Q: The target is a bacterial DUF1844 domain-containing protein: MTDPKSAGANPGGTELPGIDFSTLVLSLATSAMVHMGLVPDPEGGAAEKNLALAHQTIDTLEMLHAKTRGNLSDDETKLLQSVLYELRMSYVKARESKPA

The starting design is a 72-residue minibinder: SMSLAEAFIAFSKLVEEAKERGMDPDEIRDYAAEQIRGGSSPDAARFQEFFASMDGDEIIDSFMRVYLLFYQ

Backbone model:
């Protein structure tokens, strides 16, 4: 088993797919959408809404937006901004529709 | 225009179709990418419009990774 941290000038033989920032953003967005009932719950059955968790996940993305200022590619910036806009709008609609 | 949730659902449908045909994850990614780039369904064309300003291959890779994380 090779030690990936000891790889020198030529690491090309055993690279694993890395997680990138866009995948992180989309995974958090998907989690928020599951909690808002907008996409299927991976555990099956009817989606059970949890708007508090959706809100917390959106807040996490907001914090990431602030912490990453000036350090994202153009594509990463566009994706994060688009995701935040969409999730905020969806969250407002979900709050207005919730009967409690 | 297509919302983010609609884009993810449209992508997930392509993945489920490929899984029903017995494709492995690399084949599934290529199938979904080809359906989206080819514009063969209305959802695929709207997906393209939603992400038109981004590298399409990178965003498709990200959607595939998220699908696998959540739904296998």
């Amino acid at each position: 088993m090779t030690d990936p941290k000891s790889a020198g000038a030529n690491p090309g033989g055993t690279e694993l797919p890395g997680i990138d920032f866009s995948t992180l953003v989309l995974s958090l967005a998907t989690s928020a959408m599951v909690h808002m009932g907008l996409v299927p719950d991976p555990e099956g059955g009817a989606a059970e809404k949890n708007l508090a968790l959706a809100h917390q996940t959106i807040d996490t993305l907001e914090m990431l937006h602030a912490k990453t200022r000036g350090n994202l590619s153009d594509d990463e910036t566009k994706l994060l901004q688009s995701v935040l806009y969409e999730l905020r709008m969806s969250y407002v609609k979900a709050r207005e529709s919730k009967p409690a | 225009s297509m919302s983010l949730a609609e884009a993810f659902i449209a992508f997930s449908k392509l993945v489920e179709e490929a899984k029903e045909r017995g494709m492995d994850p690399d084949e599934i990614r290529d199938y979904a990418a080809e359906q989206i780039r080819g514009g063969s369904s209305p959802d695929a064309a709207r997906f393209q419009e939603f992400f038109a300003s981004m590298d399409g291959d990178e965003i498709i890779d990200s959607f595939m990774r998220v699908y696998l994380l959540f739904y296998q």

How does it sit?

A: Every structure and binding effect here is predicted by computer, not measured. The binder's fourth helix lies along the target's helical stretch from Thr23 to Ser31 and reaches its loop at Pro40 and Pro42. The binder's first helix meets target Met33, Val39 and Val83, while its third helix and the following loop cover target Lys78, Leu79 and Glu86.

Q: Mutations are always in the binder, and the partners named are the target's. The first step is Ser53→Arg/Met54→Arg/Phe70→Leu/Tyr71→Ser. Ser53 grazes Asp75 and Lys78, Met54 rests on Lys78 and Leu79, Phe70 covers Ser27, Thr30, Ser31 and Pro42, and Tyr71 lies against Pro40 and Pro42, hydrogen-bonding to the Pro40 backbone. What happens?

A: This is predicted to impair binding severely, and no reliable pose emerges. Two arginines near target Lys78 may be repelled, and serine probably cannot replace tyrosine's reach.

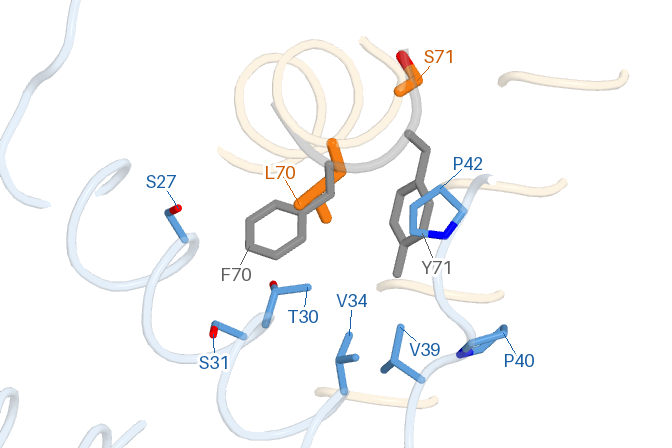
Phe70→Leu/Tyr71→Ser near target Ser27, Thr30, Pro40 and Pro42, with old side chains gray, new ones orange and target residues blue. The close-ups each come from a single predicted structure, whose polar contacts are dashed; the text counts only contacts that most of the models share.

Q: What about Ser3→Glu/Val66→Pro/Phe70→Gly/Tyr71→Ala? Ser3 skims Glu86, and Val66, in the fourth helix with Phe70 and Tyr71, sits on Leu26, Ser27 and Thr30.

A: The variant is predicted to bind far worse, again without a dependable pose. Proline and glycine tend to destabilize helices, and both rings are gone, so the helix likely loses shape and contact surface.

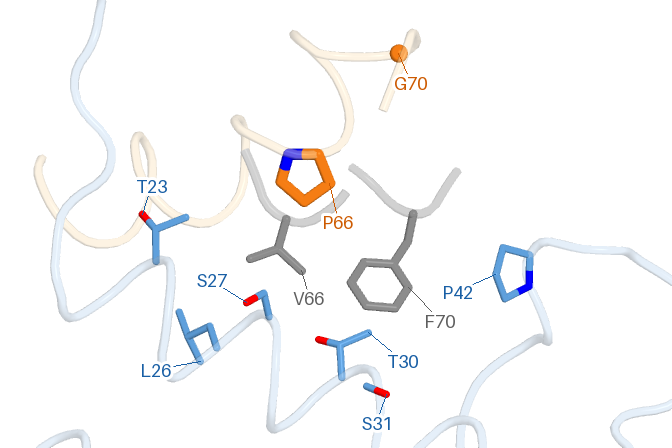
Val66→Pro/Phe70→Gly, laid onto the earlier design's pose, near target Leu26, Ser27, Thr30 and Pro42.

Q: And Ile59→Trp/Val66→Gln/Tyr71→Phe? Ile59 lies against Leu79, while the other two hold the Leu26 patch and the proline loop.

A: A large loss of binding is predicted. The placement is too uncertain to read, but crowding by tryptophan, a polar group beside target Leu26 and the missing tyrosine hydroxyl could each contribute. The starting design stays.

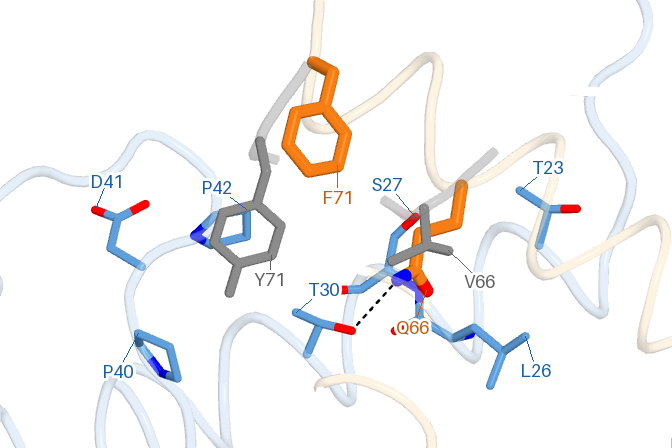
Val66→Gln/Tyr71→Phe near target Leu26, Thr30, Pro40 and Pro42.

Q: Next is Ser40→Ala/Ser53→Asp/Met54→Phe/Glu58→Lys. Ser40 has no lasting partner, loop residues 53 and 54 face Lys78, and Glu58 sits near the like-charged Asp75.

A: The combination is predicted to improve binding and becomes the working design. Asp53 makes a backbone hydrogen bond with target Lys78, Phe54 covers Lys78 and Leu79, and Lys58 brushes Asp20. Binder Leu4 gains a backbone hydrogen bond with Glu86, and binder Ala5 meets Leu38. Relieved repulsion and better packing are plausible causes, though no mutation is isolated.

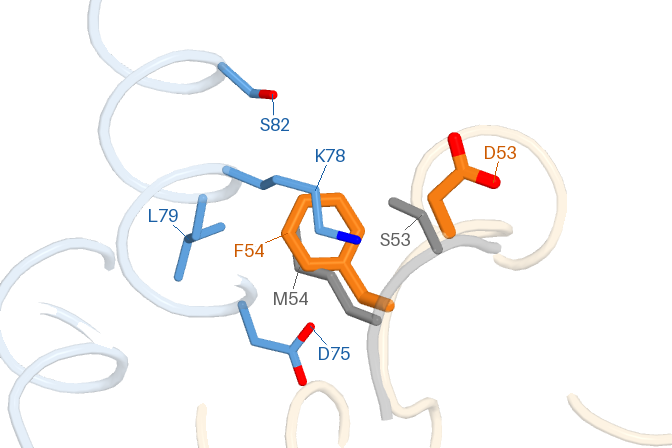
Met54→Phe/Ser53→Asp near target Asp75, Lys78 and Leu79.

Q: How does Gln48→Lys/Gly56→Leu/Arg65→Lys fare? Only Arg65 has a steady contact, against Thr23.

A: It is predicted to boost binding, so all three carry forward. Lys65 still leans on target Thr23 and the others remain uninvolved, leaving the gain unexplained by contacts. Replacing glycine may steady the fourth helix.

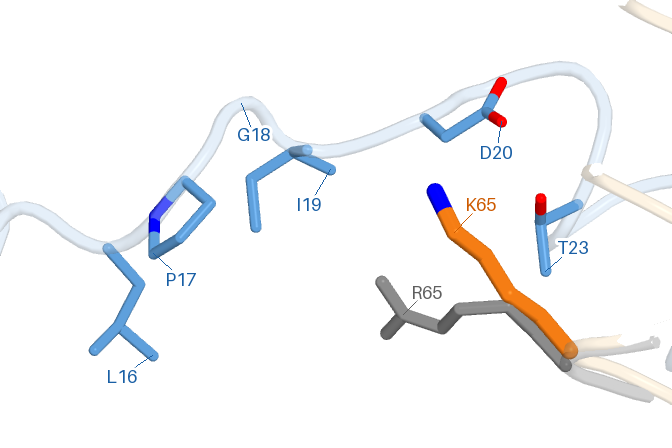
Arg65→Lys near target Pro17, Asp20 and Thr23.

Q: Then comes Phe51→Pro/Phe63→Trp/Lys65→Val. Phe51 just reaches Leu79, Phe63 presses on Leu26, and Lys65 on Thr23.

A: These are predicted to diminish binding sharply. Val65 meets target Pro17 and Thr23, but Pro51 loses contact, Trp63 only grazes Leu26, and binder Phe50 leaves Glu86. Proline may distort the third helix, and tryptophan may fit poorly.

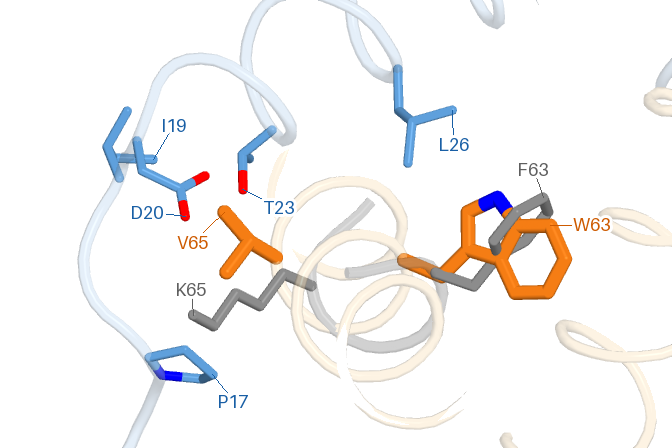
Lys65→Val/Phe63→Trp near target Pro17, Thr23 and Leu26.

Q: In the first helix, what of Leu4→Met/Ala5→Lys/Ile9→Val? Leu4 nestles against Met33, Val83 and Glu86, Ala5 against Leu38, and Ile9 against Val39.

A: Much weaker binding is expected. Lys5 keeps target Leu38, but Met4 loses Met33 and the backbone hydrogen bond, Val9 falls short of Val39, and binder Phe50 leaves Glu86. The helix's hydrophobic fit apparently loosens.

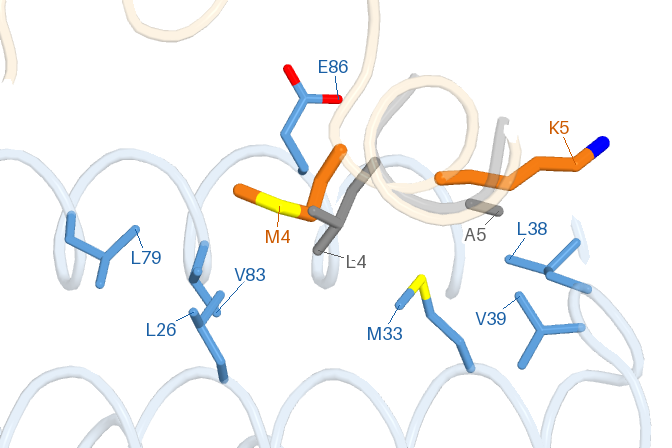
Leu4→Met/Ala5→Lys near target Met33, Leu38, Val83 and Glu86.

Q: What follows from Arg21→Lys/Arg37→Lys/Phe63→Met? Neither arginine holds the target, and Phe63 touches Leu26.

A: Predicted binding is about unchanged, and the working design stands. Met63 still contacts target Leu26, suggesting that a flexible hydrophobic chain can substitute for the ring.

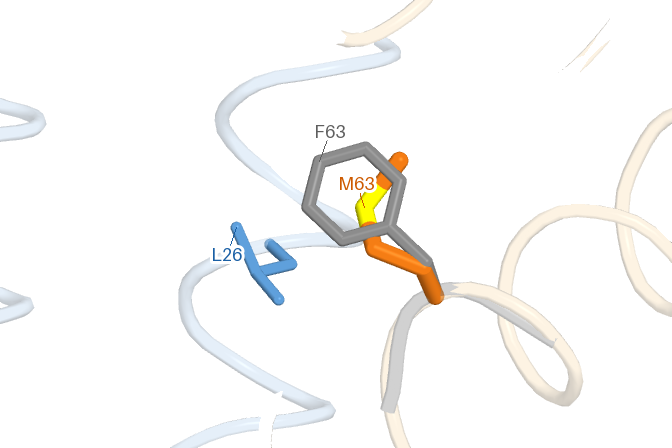
Phe63→Met beside target Leu26.

Q: Consider Phe8→Tyr/Ile9→Val/Lys65→Arg/Phe70→Met. Phe8 lies on Thr30 and Val39, Ile9 on Val39, Lys65 on Thr23, and Phe70 spans Ser27 to Pro42.

A: This design is predicted to bind worse. Tyr8 hydrogen-bonds to target Thr30 and the Leu26 backbone, and Arg65 forms a salt bridge with Asp20. However, Tyr8 leaves Val39, Val9 scarcely reaches it, and Met70 loses Ser31. Binder Val66 also loses Thr30, and Leu4 its hydrogen bond. The new polar contacts seem not to repay these losses.

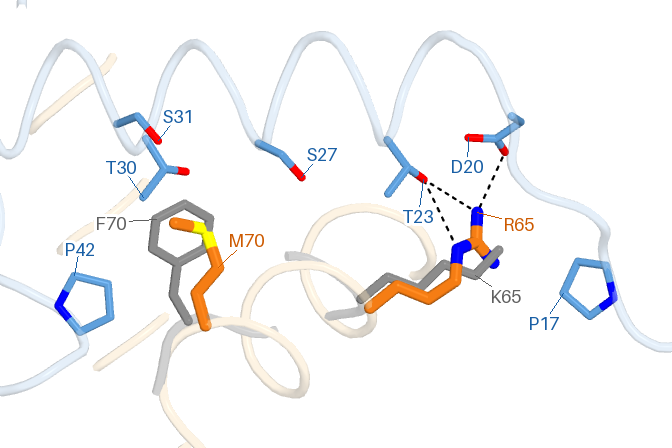
Phe70→Met/Lys65→Arg near target Asp20, Thr23, Ser31 and Pro42.

Q: And Leu4→Phe/Ser62→Asp/Val66→Gln/Tyr71→Phe? Ser62 hydrogen-bonds to Thr23, Leu4 sits by Met33 and Val83, Val66 by Leu26, and Tyr71 at Pro40.

A: The set is predicted to impair binding greatly. Phe4 additionally reaches target Leu26 and Ala29, and Gln66 hydrogen-bonds to Thr30, but Asp62 lands near negative Asp20 and Phe71 lets go of the loop. Repulsion and the lost tyrosine anchor are likely contributors.

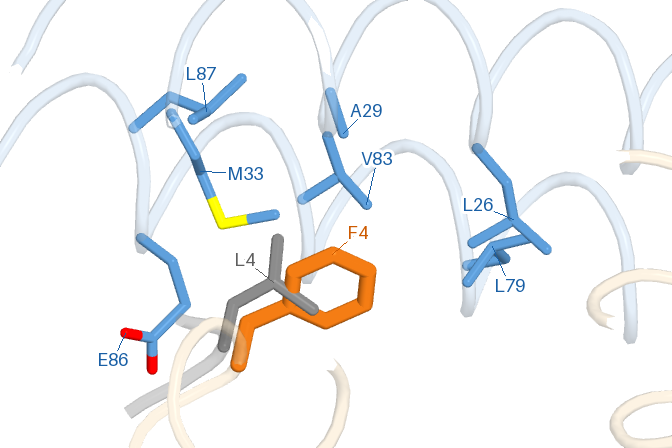
Leu4→Phe near target Leu26, Ala29, Met33 and Val83.

Q: What about Ser3→Lys/Leu4→Ser/Val66→Trp? Ser3 skims Glu86, Leu4 covers Met33 and Val83, and Val66 covers Leu26, Ser27 and Thr30.

A: Binding is predicted to diminish steeply. Trp66 keeps those partners and hydrogen-bonds to target Thr30. Ser4 hydrogen-bonds to Glu86 but abandons Met33 and Val83, probably a costly trade. Binder Tyr71 also loses its bond to Pro40.

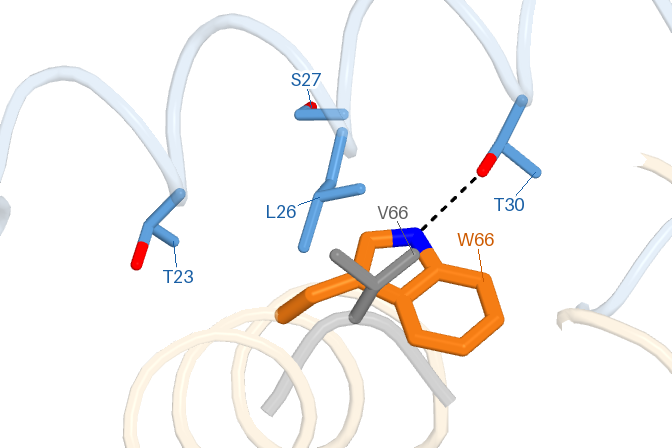
Val66→Trp near target Leu26, Ser27 and Thr30.

Q: Now Phe54→Ile/Val66→Trp/Phe70→Thr. Phe54 rests on Lys78 and Leu79, while Val66 and Phe70 share Ser27 and Thr30.

A: The prediction is essentially level, so nothing is kept. Ile54 adds target Asp75, Trp66 again bonds to Thr30, and Thr70 retains only Pro42. Gains and losses may cancel. Tryptophan is tolerable here, which casts suspicion on Leu4→Ser in the previous step.

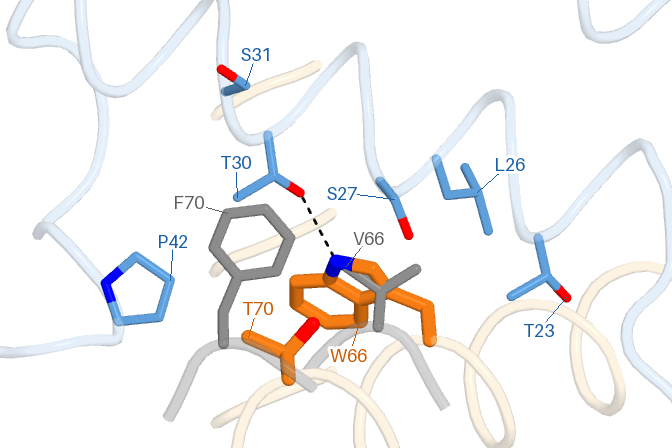
Val66→Trp/Phe70→Thr near target Leu26, Ser27, Thr30 and Pro42.

Q: How about Phe50→Tyr/Phe54→Gln/Ile59→Asp/Phe63→Trp? Phe50, in the third helix, lies against Glu86, Phe54 covers Lys78 and Leu79, Ile59 grazes Leu79, and Phe63 meets Leu26.

A: The result is predicted to bind much worse. Trp63 keeps target Leu26, but Tyr50 only skims Ser82 and Glu86, Gln54 and Asp59 have no steady partners, and binder Asp53 loses its bond to Lys78. Polar side chains probably suit the greasy Leu79 patch poorly.

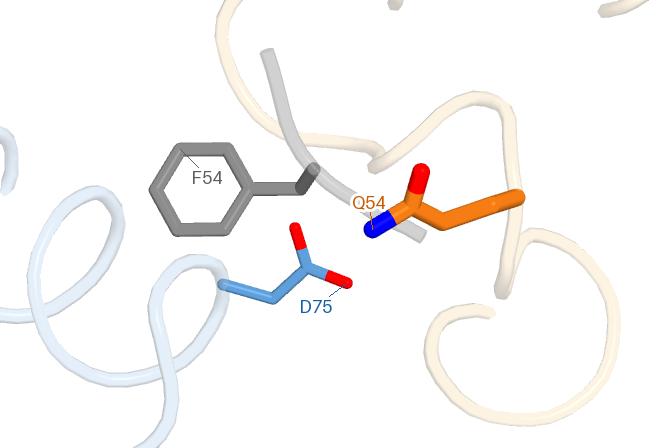
Phe54→Gln near target Asp75, with the old binder laid onto the new pose.

Q: And Ala5→Val/Ile9→Met/Phe54→Ile? Their present partners are Leu38, Val39, and Lys78 with Leu79, respectively.

A: No real change in binding is predicted, and the working design remains. Val5 adds target Met33, Met9 adds Pro40, and Ile54 adds Asp75. These sites seem to accept other hydrophobic residues without rewarding the extra contact.

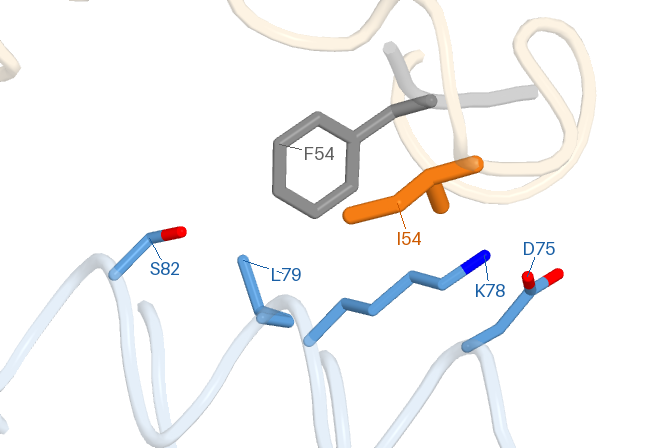
Phe54→Ile near target Asp75, Lys78 and Leu79.

Q: What does Asp24→Thr/Arg46→Ala/Phe50→Lys do? The first two lack steady contacts, and Phe50 lies against Glu86.

A: It is predicted to improve binding and becomes the working design. Lys50 forms a salt bridge with target Glu86, though binder Leu4 no longer packs against that residue. A positive charge plausibly suits the carboxylate better than a ring, but the other mutations may contribute.

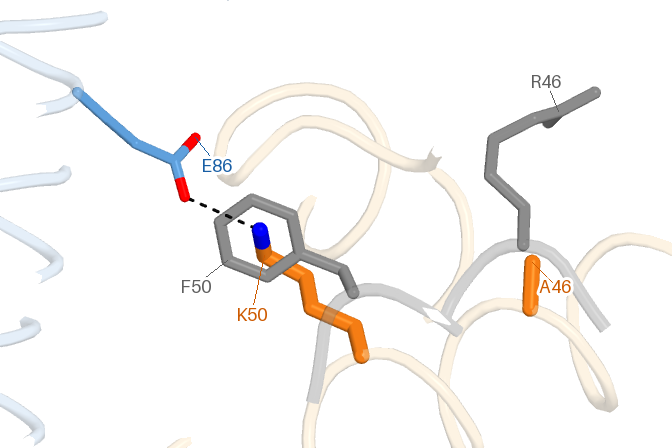
Phe50→Lys/Arg46→Ala with target Glu86.

Q: Then Pro25→Leu/Arg37→Lys/Phe70→Leu? The first two, in the second helix, hold nothing, while Phe70 covers Ser27, Thr30, Ser31 and Pro42.

A: Predicted binding holds about steady, so these are not adopted. Leu70 keeps target Thr30 and Pro42, and binder Ile9 shifts from Val39 to Pro40. The ring seems dispensable, suggesting that the first step's loss came from its other mutations.

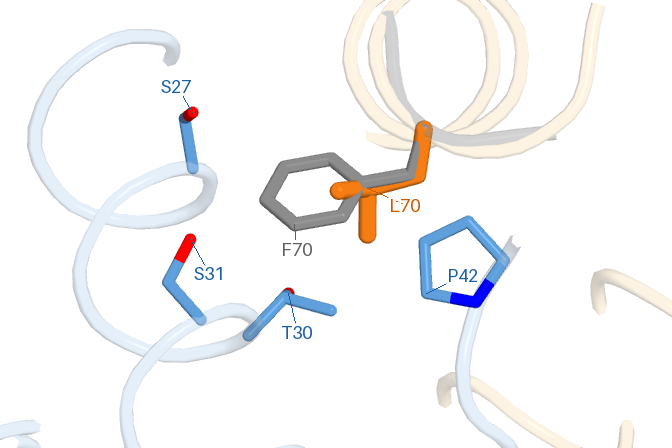
Phe70→Leu near target Ser27, Thr30, Ser31 and Pro42.

Q: Which design is best overall?

A: The one combining Ser40→Ala/Ser53→Asp/Met54→Phe/Glu58→Lys, Gln48→Lys/Gly56→Leu/Arg65→Lys and Asp24→Thr/Arg46→Ala/Phe50→Lys. It is predicted to bind far better than the start, with a confidently modelled interface: SMSLAEAFIAFSKLVEEAKERGMTPDEIRDYAAEQIRGGASPDAAAFKEKFADFDLDKIIDSFMKVYLLFYQ

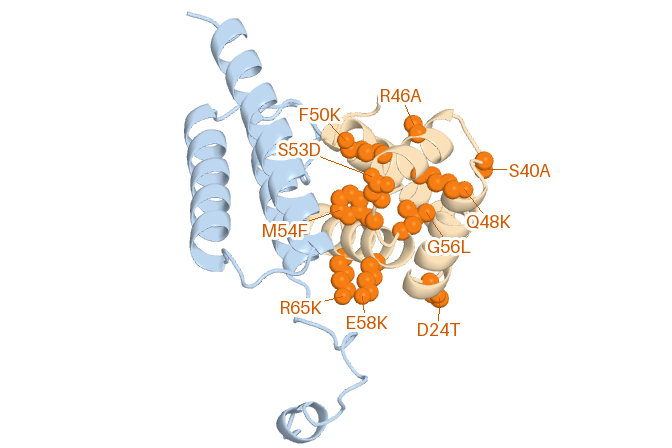
The whole final complex, with the target pale blue, the binder pale orange and side chains that differ from the start as orange spheres.

Q: What does this target want from a binder?

A: The predictions favor hydrophobic packing edged by matched polar groups. On the binder, that means leucine at 4 against target Met33 and Val83, Phe8 and isoleucine or methionine at 9 by Val39, phenylalanine or isoleucine at 54 over Leu79, and phenylalanine or methionine at 63 on Leu26. Binder Val66 and Phe70 cover target Ser27 and Thr30 but allow some substitution. The favored polar pairs, binder first, are Lys50 with Glu86, Asp53 with Lys78, Ser62 with Thr23, and Tyr71 with the Pro40 backbone.

Every variant replacing binder Leu4 or Tyr71 is predicted to bind much worse, although always alongside other mutations. With the same caveat, the predictions disfavor prolines within the contacting helices, valine at 9, tryptophan at 63, polar residues at 54, and acidic side chains facing target Asp20 or Asp75.